The target is the RuBisCO chaperone RbcX from Thermosynechococcus vestitus: MDVKHIAKQTTKTLISYLTYQAVRTVIGQLAETDPPRSLWLHQFTSQESIQDGERYLEALFREQPDLGFRILTVREHLAEMVADYLPEMLRAGIQQANLQQRCQQLERMTQVSEANVENSNLETPE

The starting binder is a nanobody (VHH): QVQLQESGGGLVQAGGSLRLSCAASGRTSSIEAMGWYRQAPGKEREFVATIIDDLLTIYADSVKGRFTISRDNAKNTVYLQMNSLKPEDTAVYYCAASDDDSILALLGMPNAFDYWGQGTQVTVSS

Predicted structure:
Amino acid sequence: MDVKHIAKQTTKTLISYLTYQAVRTVIGQLAETDPPRSLWLHQFTSQESIQDGERYLEALFREQPDLGFRILTVREHLAEMVADYLPEMLRAGIQQANLQQRCQQLERMTQVSEANVENSNLETPE
Amino acid sequence: QVQLQESGGGLVQAGGSLRLSCAASGRTSSIEAMGWYRQAPGKEREFVATIIDDLLTIYADSVKGRFTISRDNAKNTVYLQMNSLKPEDTAVYYCAASDDDSILALLGMPNAFDYWGQGTQVTVSS
Repeated sequence: MDVKHIAKQTTKTLISYLTYQAVRTVIGQLAETDPPRSLWLHQFTSQESIQDGERYLEALFREQPDLGFRILTVREHLAEMVADYLPEMLRAGIQQANLQQRCQQLERMTQVSEANVENSNLETPE
Repeated sequence: QVQLQESGGGLVQAGGSLRLSCAASGRTSSIEAMGWYRQAPGKEREFVATIIDDLLTIYADSVKGRFTISRDNAKNTVYLQMNSLKPEDTAVYYCAASDDDSILALLGMPNAFDYWGQGTQVTVSS
């Protein structure tokens, strides 16, 4: 699997996630300004699976085009905001996670080594 | 500190239906995501379905169209309605929960979940 393919699959997943976050944002905004429409969108989203974000948006546009456009706008703004932070946060996050894994493995190897020394002293007295 | 308890498992004939329930107790107000996993004898634990908040539902391809995950308004109980059951669905079904609506839950990854139930057996006879 080449790096370009990995990047494309990662982007597809991020678009789906940002679509979900955009819908959640709009539901929250509407709860303050137009509670009946917030409730409608919440129920629509529960009935129309947002797992396929593009198919969900196609269905939404047929029912409420203005909410469809609003979600596209919010989704785009979220993507622009995330783009400023994501490269550095990803690099730093992986370095931190790798450090944690290395530390945990070294601790396990030290504990196993200490146990083996105690057992070998009992089994091979010289 | 969340405890999860599954119920509703049992023996059913192929083509039949079962409804699994998972009740959460403890500090449940922060739960953002809940899901179902299953493990057949000699196989690895397998993603079945996730619900994030009560808006985003995600299904494994093998169960799409047959299983439905849902969550009550109090968000203390998650359900898995299993229809058109097949012998291949035979497994121990585990409930999982997370305080986080992370992208890992969207991907169906088990490390997205901090809390796990003890499991309930589902057996589908041919």

The site on RbcX takes in helical residues from Thr13 to Ile27, among them Tyr17, Tyr20 and Arg24, a further helical patch at His42, Thr45 and Ser46, and the loop residues Ser49, Ile50 and Gln51. Numbering is sequential along each chain and follows no antibody scheme. All structures and binding effects here are computer predictions, not laboratory measurements. Each round mutates the parent, meaning the best design so far, and is judged against it.

Round 1 tries I58Y in the nanobody's second binding loop, CDR2, and the modeled complex is essentially unaffected. Neither the starting design nor the variant can be placed on RbcX with confidence, so there are no contacts to interpret. The parent stays.

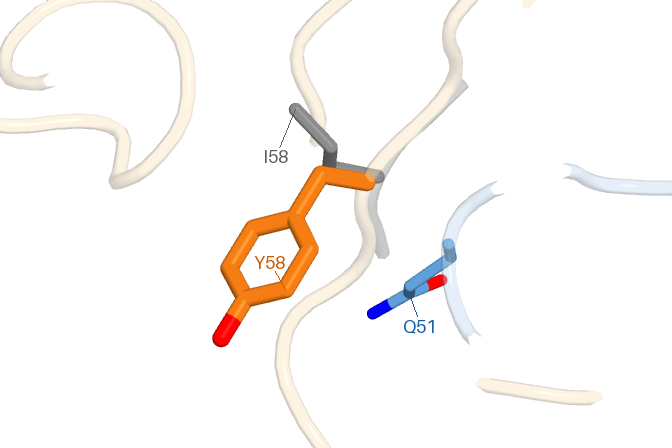
I58Y near target Gln51, with the old side chain in gray, the new one in orange and the target in blue. Throughout, dashed lines are the polar contacts of just the one model drawn; the text follows the consensus of the predictions, so the two can differ.

In round 2, the T57L variant is predicted to bind about as well as the parent. Exchanging a small polar side chain in CDR2 for a hydrophobic one still leaves the binding position unresolved, and the mutation is dropped.

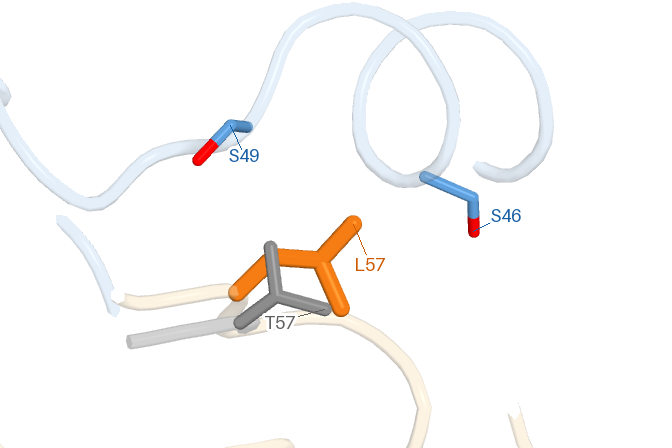
T57L, with target Ser46 and Ser49.

Round 3 tests E32Y/I58Y, and the predicted call is no difference. Even with new tyrosines in both CDR1 and CDR2, the nanobody finds no reliable placement. The starting design remains the parent.

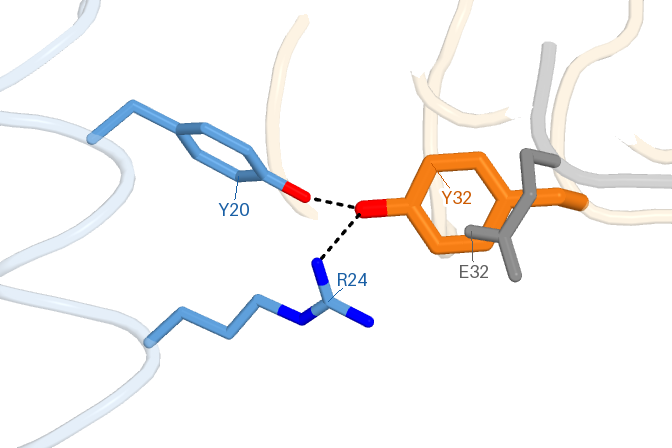
E32Y, with target Tyr20 and Arg24.

When L56F/I58Y is modeled in round 4, the complex is greatly stabilized. A well-defined arrangement appears, with CDR2 lying against the target. The binder's Phe56 nestles among RbcX Tyr20, Val23, Arg24, Thr45 and Ile50, while its Tyr58 rests on target Ile50 and Gln51.

A phenyl ring is broader and flatter than leucine and plausibly fills this largely nonpolar space better. Since I58Y alone changed little, L56F appears necessary for the gain, although Tyr58 may help once the ring is in place. Both mutations pass into the new parent.

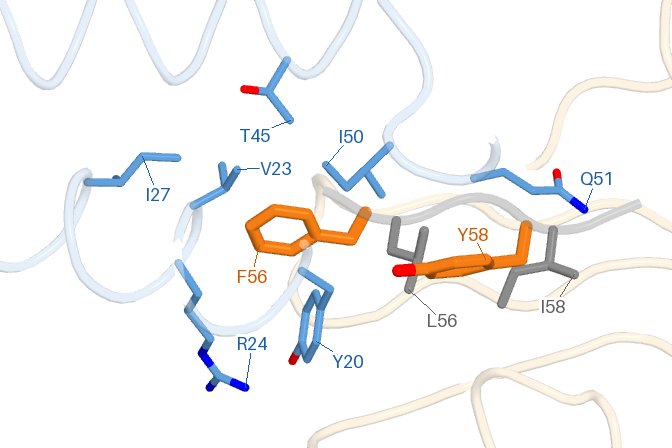
L56F/I58Y, with target Tyr20, Val23, Arg24, Ile27, Thr45, Ile50 and Gln51.

The I52F variant of round 5 is a stronger predicted binder than the parent. This CDR2 position lies against RbcX Tyr20 both before and after the mutation, so the likely benefit is a better fit of one aromatic ring against another. The binder's Leu106 loses its own contact with Tyr20, but the balance is favorable and Phe52 is carried forward.

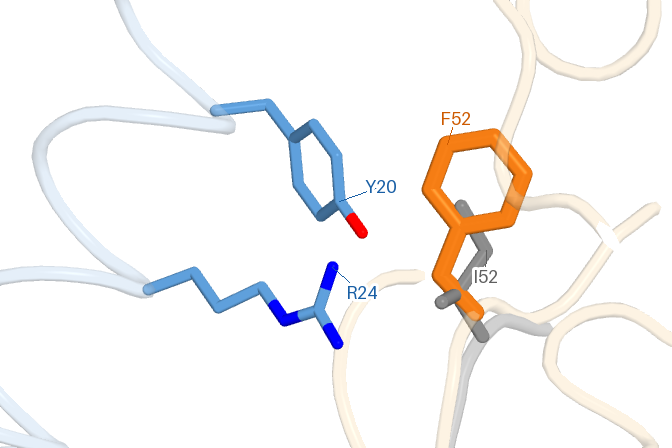
I52F, with target Tyr20 and Arg24.

Round 6 brings S102M in CDR3, and the computed verdict is much worse. Ser102 only grazes RbcX Tyr17, whereas methionine sits against it. The binder also gains a salt bridge from Asp53 to target Arg24 and hydrogen bonds from Thr57 to target Ser49.

The losses lie elsewhere. Binder Phe52 leaves target Tyr20, binder Ile103 leaves target Thr13, and the backbone hydrogen bond between binder Asp101 and target Tyr17 disappears. Making room for the longer side chain seems to disturb contacts worth more than those it adds. Ser102 stays.

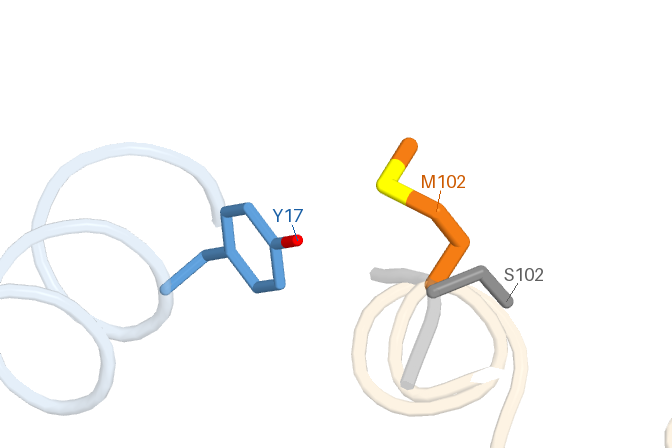
S102M, with target Tyr17.

When the reversion F56L is modeled in round 7, the complex is strongly destabilized. Leucine still reaches RbcX Tyr20 and Ile50 and picks up Gln51, but it gives up Val23, Arg24 and Thr45. The nanobody shifts, and although new contacts form elsewhere, its Tyr58 and Tyr59 lose their hold on the target loop. This single mutation isolates the value of Phe56 and suggests that the ring also positions its CDR2 neighbors. The parent keeps it.

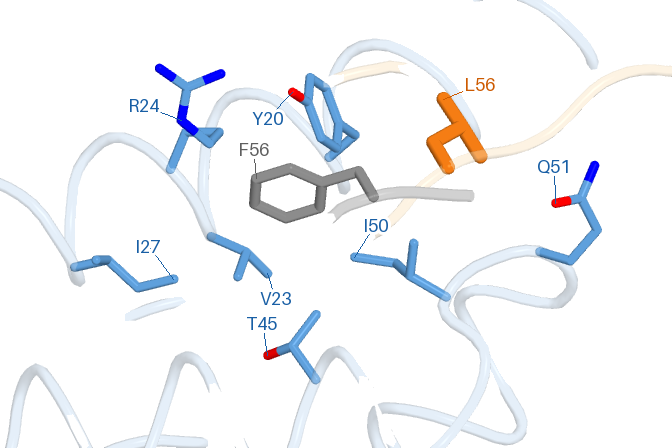
F56L, with target Tyr20, Val23, Arg24, Ile27, Thr45, Ile50 and Gln51.

Set against the parent, the D54Q variant of round 8 is expected to bind more weakly. Asp54 in CDR2 hydrogen-bonds to RbcX His42, while glutamine finds no lasting partner. The short, charged side chain probably suits the histidine better than a longer, neutral one. New contacts from the binder's Asp53, Thr57 and Leu106 do not make up the difference, and Asp54 is retained.

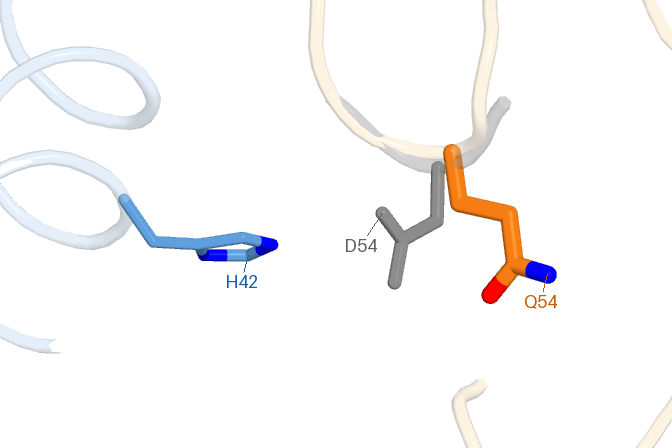
D54Q, with target His42.

For D101E in round 9, the predicted call is far worse. Asp101 in CDR3 forms a backbone hydrogen bond with RbcX Tyr17, lies against and hydrogen-bonds to Tyr20, and makes a salt bridge with Arg24. Glutamate keeps that bridge, leans on the arginine and hydrogen-bonds to target Gln21, but it loses the tyrosine contacts. The binder's Ile103 also comes away from target Thr13.

The charge is unchanged and the side chain is only a methylene longer, which points to reach and geometry as the cause. The parent stands.

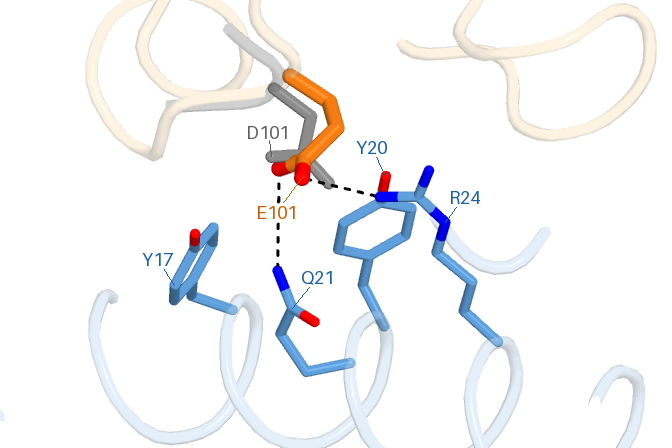
D101E, with target Tyr17, Tyr20, Gln21 and Arg24.

When F56L/D101Y is modeled in round 10, the complex is severely destabilized. With both the CDR2 phenyl ring and the CDR3 carboxylate replaced, the nanobody no longer has a trustworthy position on RbcX. F56L is already very costly alone, so the share due to tyrosine at 101 cannot be judged. Neither mutation is kept.

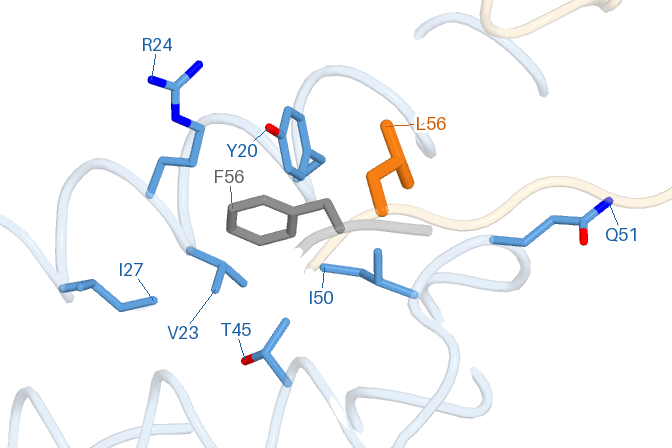
F56L, with RbcX Tyr20, Val23, Arg24, Ile27, Thr45, Ile50 and Gln51.

In round 11, the I103V variant is computed to be roughly equivalent to the parent as a binder. Ile103 in CDR3 touches RbcX Thr13 and Tyr17, and valine, a carbon smaller, reaches only Tyr17. The lost contact has no clear cost here, but with nothing gained the parent keeps isoleucine.

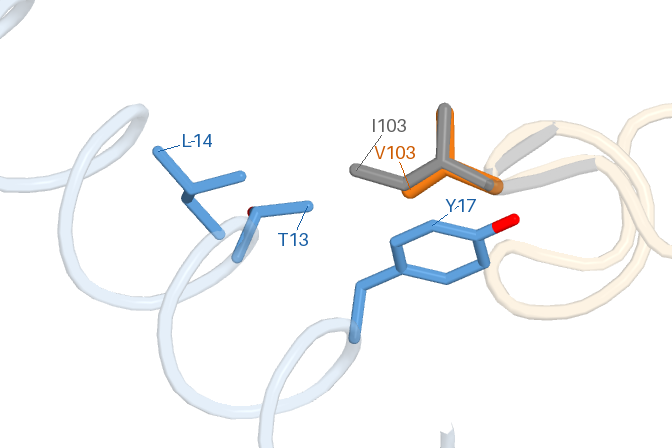
I103V, with target Thr13, Leu14 and Tyr17.

Round 12 tests E32Y alone, and the prediction is slightly better. Glu32 in CDR1 forms a salt bridge with RbcX Arg24. Tyrosine instead lies against that arginine and hydrogen-bonds to both it and target Tyr20. Trading one useful interaction for others may explain why the gain is small.

Tyr32 joins the parent. The same mutation showed no benefit as part of round 3, perhaps because there was no settled interface for it to refine.

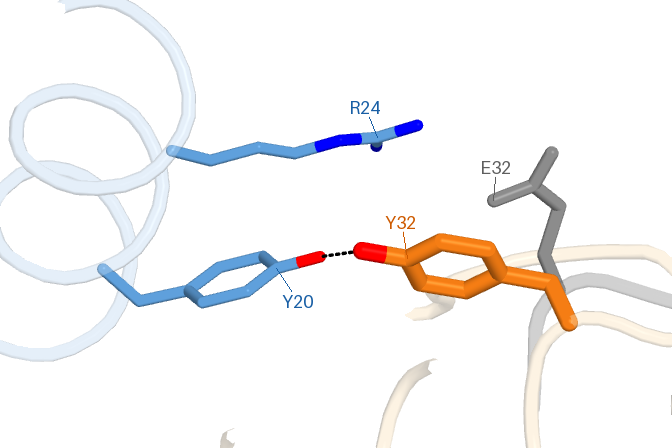
E32Y, with RbcX Tyr20 and Arg24.

When I103V is modeled on this new parent in round 13, the complex is slightly destabilized. Valine again keeps RbcX Tyr17 and loses Thr13, so the contacts do not explain why the result differs from round 11. Together the two rounds suggest at most a mild preference for isoleucine, which stays.

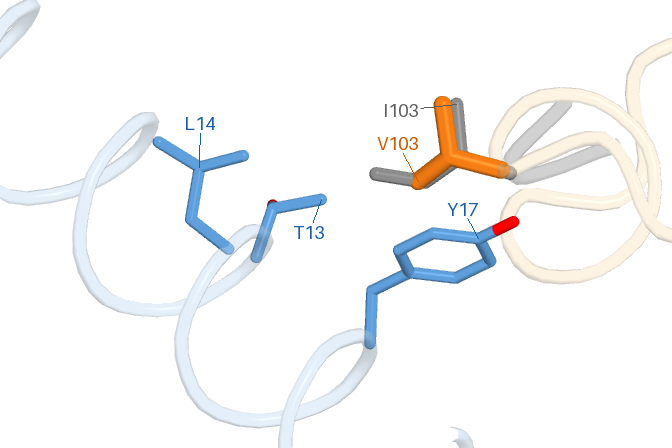
I103V, with RbcX Thr13, Leu14 and Tyr17.

The F56V/Y59S variant of round 14 is predicted to be a far weaker binder than the parent. No dependable arrangement remains, where previously Phe56 sat among the target's side chains and Tyr59, also in CDR2, made a backbone hydrogen bond with RbcX Gln51. Valine is probably too small to replace the ring, in line with the leucine result, and serine could in principle preserve a backbone bond. Still, the mutations come together, so neither can be assigned the loss. Both are discarded.

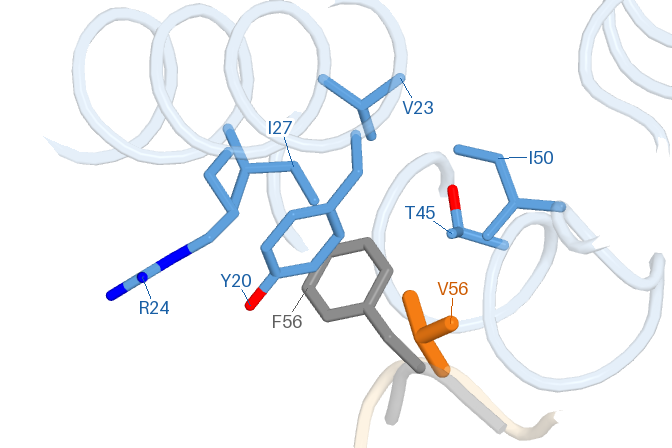
F56V, with target Tyr20, Val23, Arg24, Ile27, Thr45 and Ile50.

The best design overall carries E32Y/I52F/L56F/I58Y. It has a confidently modeled interface and is predicted to bind far better than the starting nanobody.

Its sequence is: QVQLQESGGGLVQAGGSLRLSCAASGRTSSIYAMGWYRQAPGKEREFVATIFDDLFTYYADSVKGRFTISRDNAKNTVYLQMNSLKPEDTAVYYCAASDDDSILALLGMPNAFDYWGQGTQVTVSS

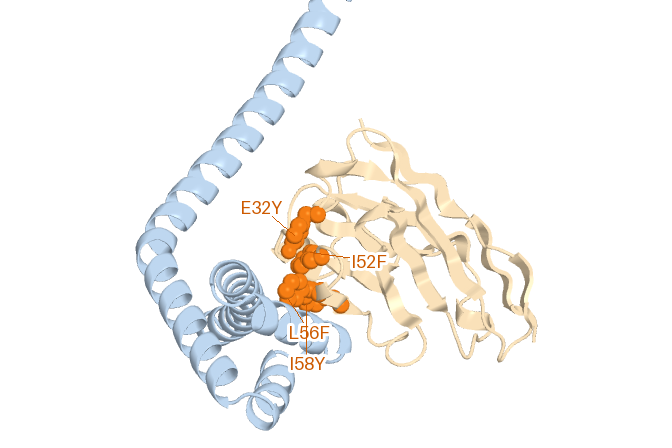
The whole final complex, with RbcX in pale blue, the nanobody in pale orange and the E32Y/I52F/L56F/I58Y side chains as orange spheres.

The predictions favor a binder that surrounds RbcX Tyr20 and Arg24 with aromatic rings and a precisely placed acid. The clearest preferences are for phenylalanine at binder position 56, which also reaches target Val23, Thr45 and Ile50, and for the short aspartate at 101. Phenylalanine at 52 helps, aspartate at 54 supplies a hydrogen bond to target His42, and tyrosine at 32 adds a little.

Around this core, the binder's Tyr58 and Tyr59 meet the target loop, its Leu55 covers target His42, Thr45 and Ser46, and its Ile103, Leu106 and Leu107 form a hydrophobic patch over target Thr13 and Tyr17. The individual worth of these outer contacts is less well established.

The models argue against shrinking binder position 56, lengthening the acid at 101, replacing Asp54 with glutamine, or putting a side chain as long as methionine at 102. They also caution against trusting an attractive new contact on its own: the salt bridge from binder Asp53 to target Arg24 appears in several variants, all predicted to bind worse than their parent. On this surface, the favored changes preserve the fit of Phe56 and Asp101 and add aromatic contact around them.